The target is a tyrosine specific protein phosphatases domain-containing protein from Pseudomonadota.

Target sequence: MVAAEIYWIPEAVGGRLGVMARPRSDDWLSDEVASWRAAGVGLVVSLLEPSEVRELRLSEEEPLCRDNGIDFVSFPVADRGVPSSVRAAEKLVMRIESDLRSGAAIAIHCRAGIGRSALLAACILKYQGLPEREIFSSISRARGVACPDTEAQIRWVKDFPIRRADV

Starting binder: MSEEEELAALEARIREYEARLRRYRAQIVAAARDLQREAENGGSHSNSLLYEALIDYREDSESLARVRARYRALRRRVRRRRR

The two are predicted to dock like this:
Amino acid sequence: MVAAEIYWIPEAVGGRLGVMARPRSDDWLSDEVASWRAAGVGLVVSLLEPSEVRELRLSEEEPLCRDNGIDFVSFPVADRGVPSSVRAAEKLVMRIESDLRSGAAIAIHCRAGIGRSALLAACILKYQGLPEREIFSSISRARGVACPDTEAQIRWVKDFPIRRADV
Amino acid sequence: MSEEEELAALEARIREYEARLRRYRAQIVAAARDLQREAENGGSHSNSLLYEALIDYREDSESLARVRARYRALRRRVRRRRR
Repeated sequence: MVAAEIYWIPEAVGGRLGVMARPRSDDWLSDEVASWRAAGVGLVVSLLEPSEVRELRLSEEEPLCRDNGIDFVSFPVADRGVPSSVRAAEKLVMRIESDLRSGAAIAIHCRAGIGRSALLAACILKYQGLPEREIFSSISRARGVACPDTEAQIRWVKDFPIRRADV
Repeated sequence: MSEEEELAALEARIREYEARLRRYRAQIVAAARDLQREAENGGSHSNSLLYEALIDYREDSESLARVRARYRALRRRVRRRRR
């Protein structure tokens, strides 16, 4: 069995936050999910669009996660794109940050774990207060390649609002 | 399903994977040429499209190998019974 390669971001506060490529599908998929459980993952966030889920034959990812005690969130983002709703992204970031504070391990994937996944991870690190100049360098160091894909993704993170209930 | 129908289904899957692998190879070449052009112009950008195509190519290559093995095993079994 080939273990999933999760690129953990040490700068994330609390539990563990990682990015990864999409899982292999079909006969491989149950082994991929089992390896996430063995790594202690409690939440998987998929940024794949429905058309990508169909193309890649990943419709069984969510039920397999739940059968293995892994919570699953689908948050579609267009490839090389940005989230369509700032409010929805804020809610997701706040949920993930809450899980991190509880000690959870969270894995985020898109297709390659470089663009869309780095965008969401960057929003979480920004929410946690990591200095802006360190956000993408931290993720790029963890992933081993320059992240994210596009200038639009970088700008979106720069404009992403920070709301914290620490008052 | 008859063994002949199973062989035909496996053949169709093989053709599908072969076609997908040809497309991914073309995508890999295109993405690599873009990266080379960017490097020659002094650019330094992530090329996630190259990584995406490589990931997809690797999976389909592994899956094709499995389907081909199933096909060969079934074909040998059918030929033994019809000899």

Every structure and change in binding described here was predicted, not measured.

## Round 1: Y51M/I55Y/D56W

In the binder's second helix, Y51 rested against the target's I114 and V145, I55 against its A112, and D56 formed salt bridges with its R22 and R111. The predicted effect of swapping them together was strongly unfavorable, so the starting design remained the baseline.

No reliable pose emerged. Trading an acid for a bulky ring beside arginines may have hurt, but the swaps were not separated.

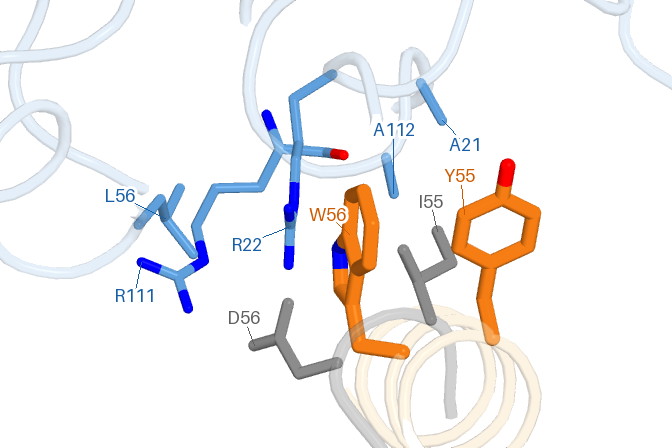
D56W and I55Y near target R22, R111 and A112, with old side chains gray, new ones orange and target residues blue. These views use one predicted model apiece and draw its polar contacts as dashes; the description keeps to bonds found in a majority of the models.

## Round 2: L49R

L49, early in the second helix, leaned on the target's R80. The model suggested that L49R left affinity higher than before, and it became the baseline.

The new arginine still lay against R80, despite their shared charge. Arginines can stack their flat ends, which might explain the gain.

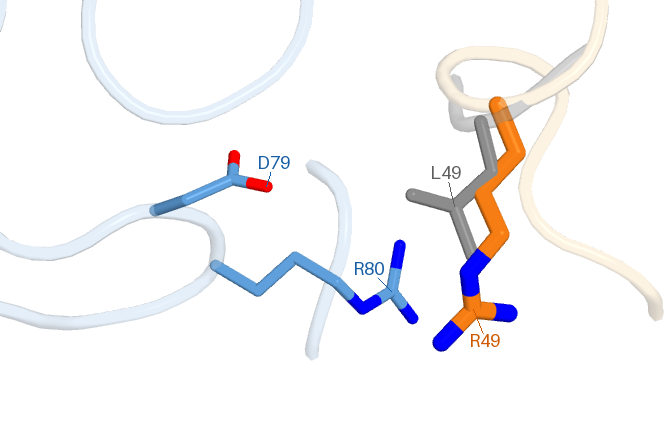
L49R beside target D79 and R80.

## Round 3: E16Y/E62D/V67T

The binder's E62 paired with the target's R24 and touched its W28, while E16 and V67 had no lasting contacts. This variant was a keeper, predicted to bind better, and all three swaps carried forward.

D62 preserved the same interactions, Y16 and T67 made no steady ones, and the binder's I55 now reached target R22. These small changes did not clearly explain the improvement.

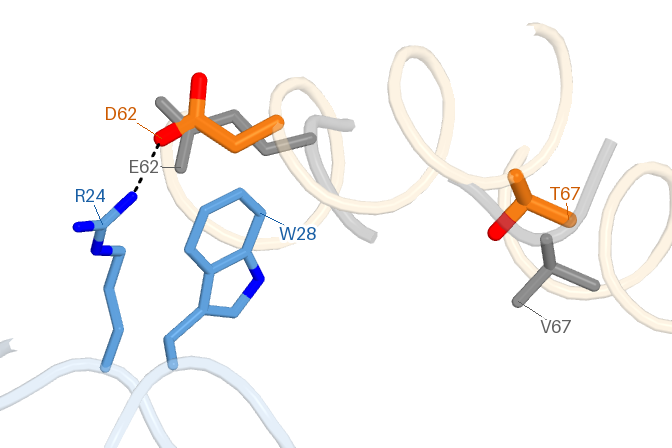
E62D and V67T near target R24 and W28.

## Round 4: I55S

The binder's I55 sat against the target's A21, R22 and A112. I55S was evaluated for its effect on binding, and the prediction was strongly unfavorable. The baseline stood.

The model could no longer place the binder with confidence. Serine is small and polar, and this arrangement probably depended on isoleucine's hydrophobic packing.

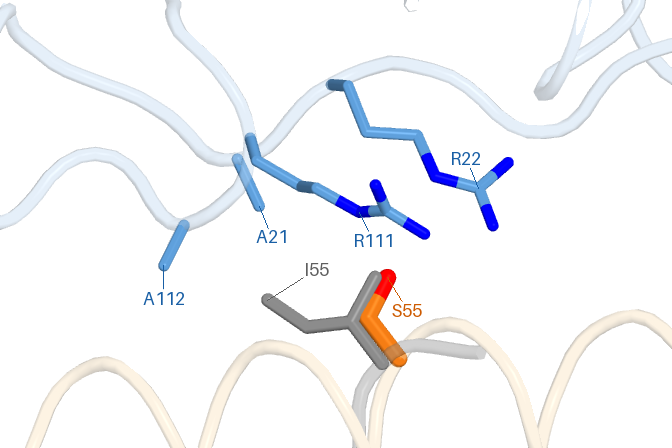
I55S near target A21, R22 and A112.

## Round 5: A9R/S44R/E59I

A9 in the binder's first helix and S44 in its loop had no stable contacts. E59 bridged to the target's R22 and R57, touched R24 and hydrogen-bonded to S25, but lay near the like-charged D26. The model put affinity higher than before, and this became the baseline.

The pose shifted. I59 packed against target R22 and R24, while the binder's R9 and R13 paired with target D27 and D26, respectively. R44 stayed unengaged, and I55 lost touch with target A21 and R22. Recruiting the first helix plausibly outweighed the lost glutamate contacts, though no swap could take sole credit.

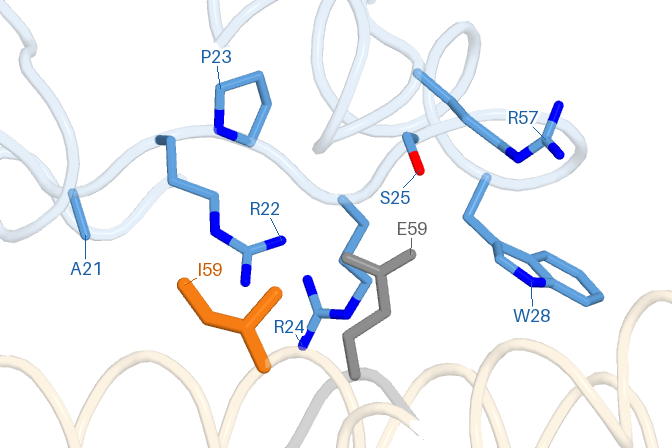
E59I among target R22, R24, S25 and R57.

## Round 6: Y16F/R49K/D62E

By now, the binder's Y16 hydrogen-bonded to the backbone of target E55 and lay against R57. Binder R49 touched target R80, and D62 paired with target R24. This variant was one to drop, with far weaker predicted binding.

Most contacts survived, but F16 lacked the hydroxyl for the backbone bond, and the binder's T67 lost a hydrogen bond it had acquired with target W28. Those losses may have mattered, conservative as each swap looked.

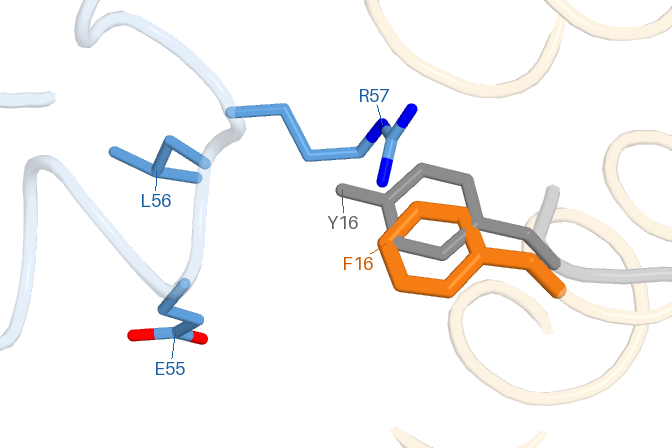
Y16F beside target E55, L56 and R57.

## Round 7: Y17F/R23F/R49N

The binder's Y17 grazed target S25, D26 and W28, R23 formed a salt bridge with target E55, and R49 rested on target R80. The computed effect on binding was strongly unfavorable, and the swaps were discarded.

There was no trustworthy pose to inspect. Phenylalanine cannot replace a salt bridge, and asparagine has less reach than arginine, so either change could have contributed.

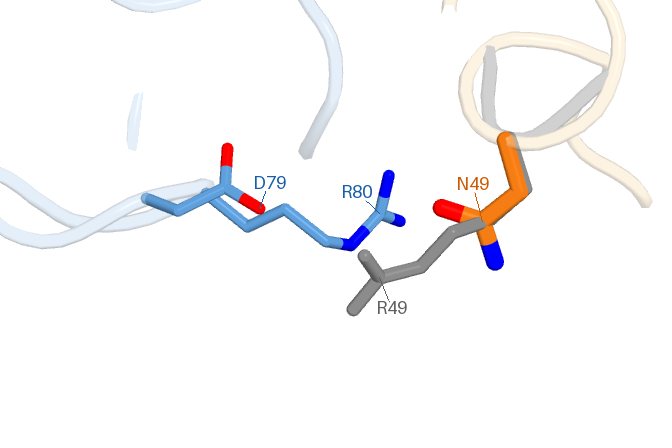
R49N near target D79 and R80, with the variant laid onto the earlier design's pose.

## Round 8: R66M

R66, late in the second helix, lay against the target's W28 and near its positively charged R24. The model suggested that R66M lowered affinity, so the baseline held.

Methionine packed against both, but the binder's T67 lost its hydrogen bond to W28. Arginine's attraction to an aromatic ring may have been worth more than relief from charge repulsion.

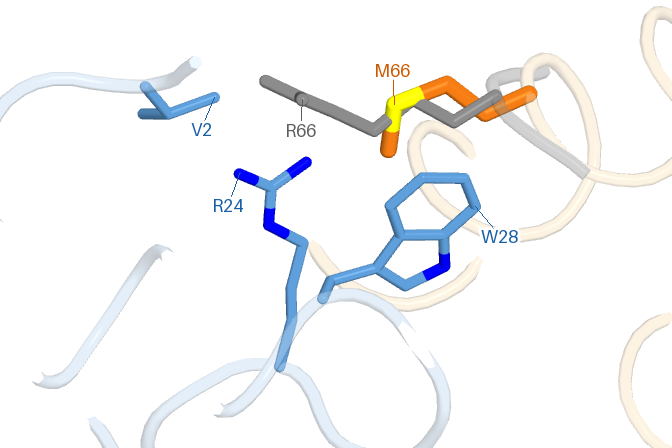
R66M near target R24 and W28.

## Round 9: R13L/R58A/D60E

The binder's R13 paired with target D26 while brushing R57. Its R58 and D60 made salt bridges with target E5 and R22, respectively. The prediction was essentially no gain, no loss, and the baseline stayed.

L13 still touched D26, E60 kept the bridge to R22, and A58 made no steady contact. The lost salt bridges were perhaps dispensable, or offset by removing a positive charge near target R57.

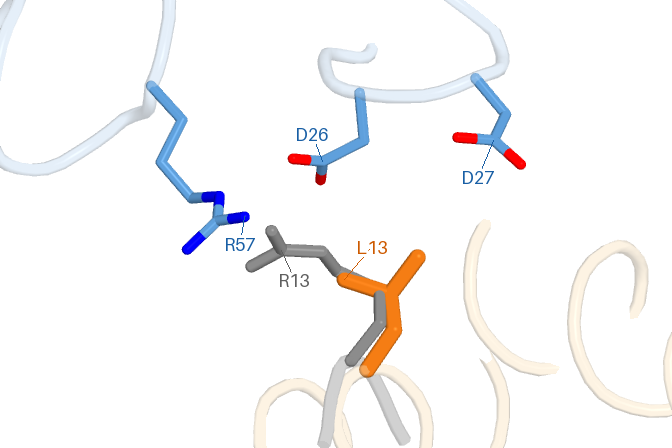
R13L near target D26, D27 and R57.

## Round 10: D56E

The binder's D56 formed salt bridges with the target's R22 and R111. The predicted effect of D56E was about neutral, and it was not adopted.

Glutamate kept both bridges, with some rearrangement elsewhere. Negative charge seemed to matter more here than exact length.

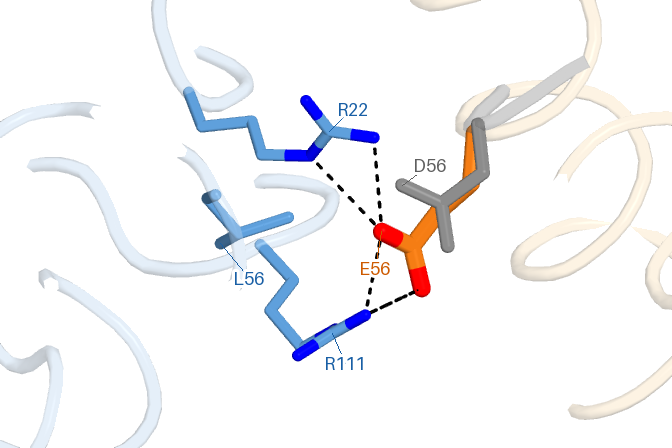
D56E near target R22 and R111.

## Round 11: R20Y/D56G/I59M

The binder's R20 held target E55 by a salt bridge and a backbone hydrogen bond, though close to target R22 and R111. D56 paired with those arginines, and I59 packed against target R22 and R24. Modelled affinity fell far below the baseline, which was kept.

Y20 retained only the backbone bond, G56 scarcely reached R22, and M59 added contact with target P23. The binder's D60 also let go of R22, and its Y24 lost a hydrogen bond to R111. Dismantling this polar network was the likeliest cost.

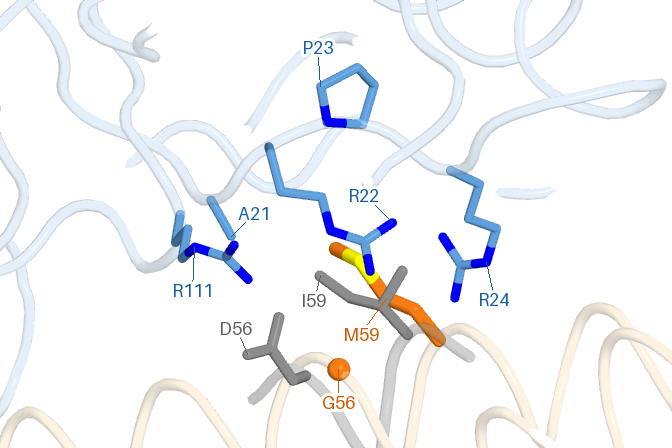
I59M and D56G near target R22, P23, R24 and R111.

## Round 12: S63Y

S63, in the second helix, only skimmed the target's R24 and W28. The S63Y variant was a drop, predicted to bind far worse.

No dependable pose was found. Serine's light contact may have reflected a tight space with little room for a large side chain.

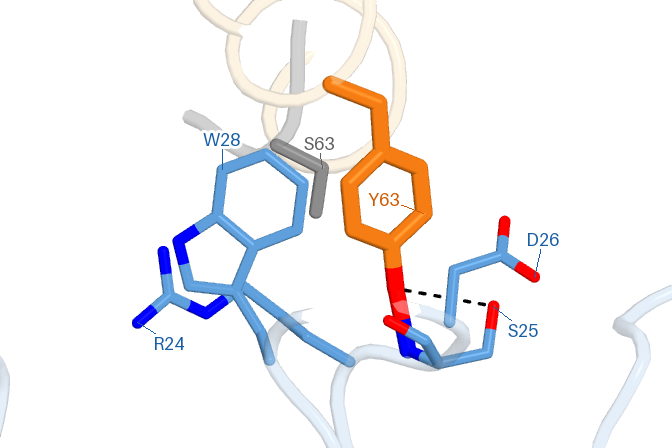
S63Y near target R24, S25 and W28.

## Round 13: I55S

In the current baseline, the binder's I55 packed only against target A112. This time the predicted effect of I55S was roughly neutral, and isoleucine stayed.

Serine still touched A112, though the binder's R20 lost its backbone bond to target E55. The contrast with round 4 suggested that, after the pose shifted, the interface relied less on this position.

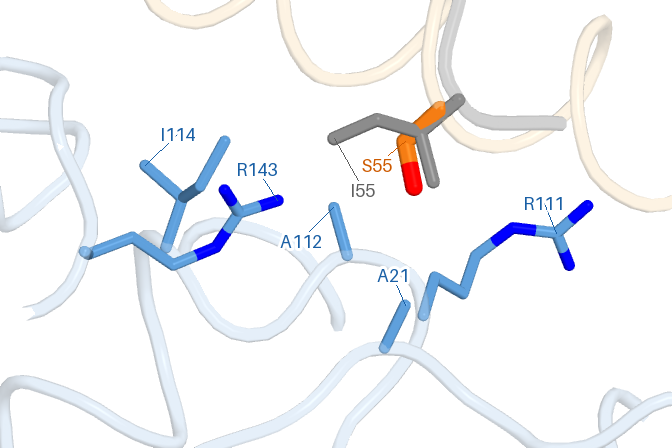
I55S near target A21, R111 and A112.

## Round 14: Y16F/Y17L/E52Y

The binder's Y16 engaged target R57 and the E55 backbone, and Y17 brushed target S25, D26 and W28. E52 touched target A112, near the like-charged D79. The model suggested much lower affinity, leaving the baseline in place.

Y52 gained a hydrogen bond to target D149, but L17 made no steady contact, F16 lost the backbone bond, and the binder's R20 lost its bridge to E55. As in round 6, a weaker hold on E55 was a plausible cause, though Y16F was never tested alone.

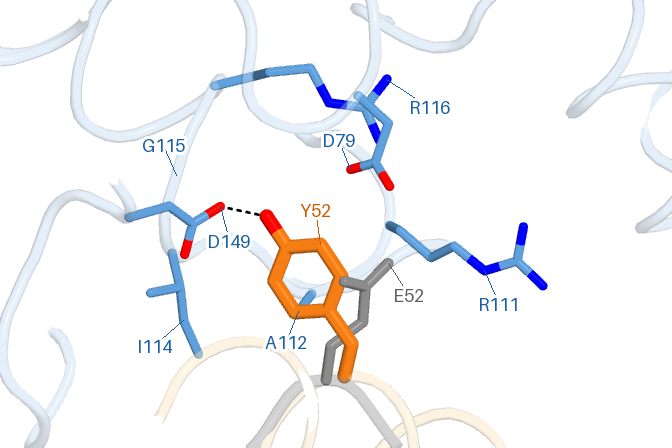
E52Y near target D79, A112 and D149.

## Round 15: R70N

R70, toward the end of the second helix, paired with the target's D27 and lay against its W28. This variant was predicted to bind worse and was dropped.

Asparagine hardly reached D27, and the binder's T67 again lost its bond to W28. The position appeared to benefit from arginine's length and charge.

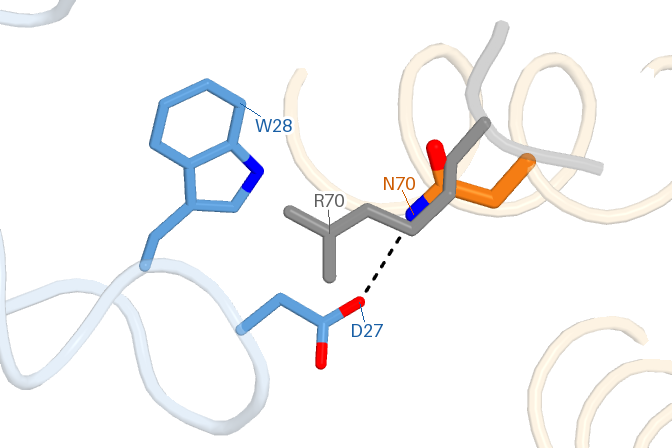
R70N beside target D27 and W28.

## Round 16: S48Y/Y51F/D56H

The binder's S48 hydrogen-bonded to target R80 and touched D149, Y51 rested on target V145, and D56 bridged target R22 and R111. The predicted effect on binding was unfavorable, so nothing carried forward.

Y48 added packing against target I114 but gave up the R80 bond, and F51 stayed on V145. H56 hydrogen-bonded to R22 without forming salt bridges. Extra packing apparently could not repay the polar losses.

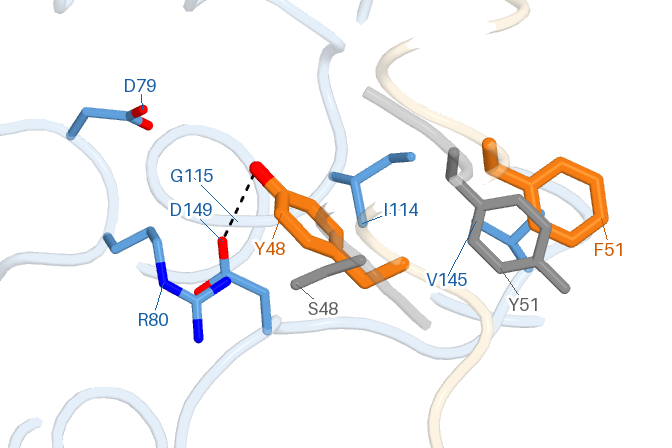
S48Y and Y51F near target R80, I114, V145 and D149.

## Round 17: R9F/R13E/S63R

The binder's R9 and R13 paired with target D27 and D26, while S63 lightly touched target R24 and W28. The model left affinity far lower than before, and the baseline stood.

The pose moved. F9 had no steady contact, E13 paired with target R57, and R63 engaged target D27, W28 and the S25 backbone. Meanwhile, the binder's Y24 and D56 lost contacts with target R111. Losing the first helix's arginines or crowding position 63 could each have been responsible.

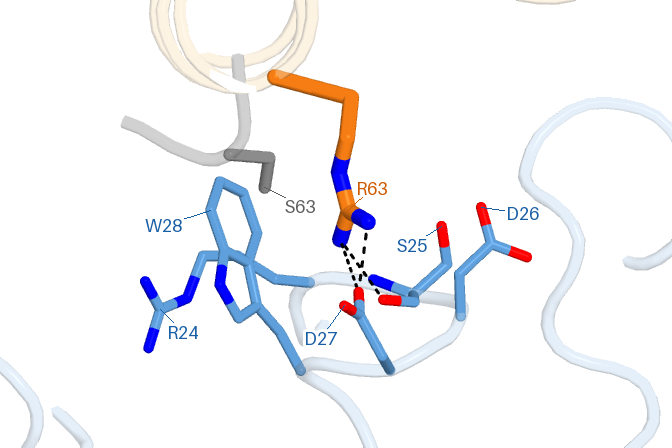
S63R near target S25, D27 and W28.

## The final design

The best design came from round 5 and was predicted to bind far better than the start, with a confidently modelled interface. It carried A9R/E16Y/S44R/L49R/E59I/E62D/V67T.

Final binder: MSEEEELARLEARIRYYEARLRRYRAQIVAAARDLQREAENGGRHSNSRLYEALIDYRIDSDSLARTRARYRALRRRVRRRRR

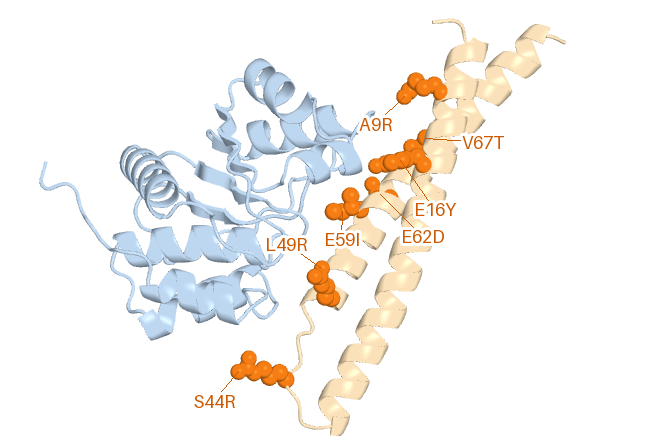
The final complex, with the target pale blue, the binder pale orange and side chains that differ from the start as orange spheres.

## What this target wants

The predictions favored a binder that met the target's mixed charges with both helices. They supported an acid of either length at binder position 56, facing target R22 and R111, and arginines at 66 and 70 beside target W28 and D27. Arginine also beat leucine at 49, against target R80.

Evidence from combined swaps pointed, less firmly, to arginine at binder position 9 for target D27, and to tyrosine at 16 and arginines at 20 and 23 for target E55. It also supported isoleucine at 59 and aspartate at 62 against target R24, with threonine at 67 for target W28. Binder positions 13, 58 and 60 tolerated change together, while the need for isoleucine at 55 depended on the pose.

The models argued against bulk at binder position 63, removing the charge at 56, and giving up polar contacts around target E55 and W28 merely to add packing or ease an apparent charge clash.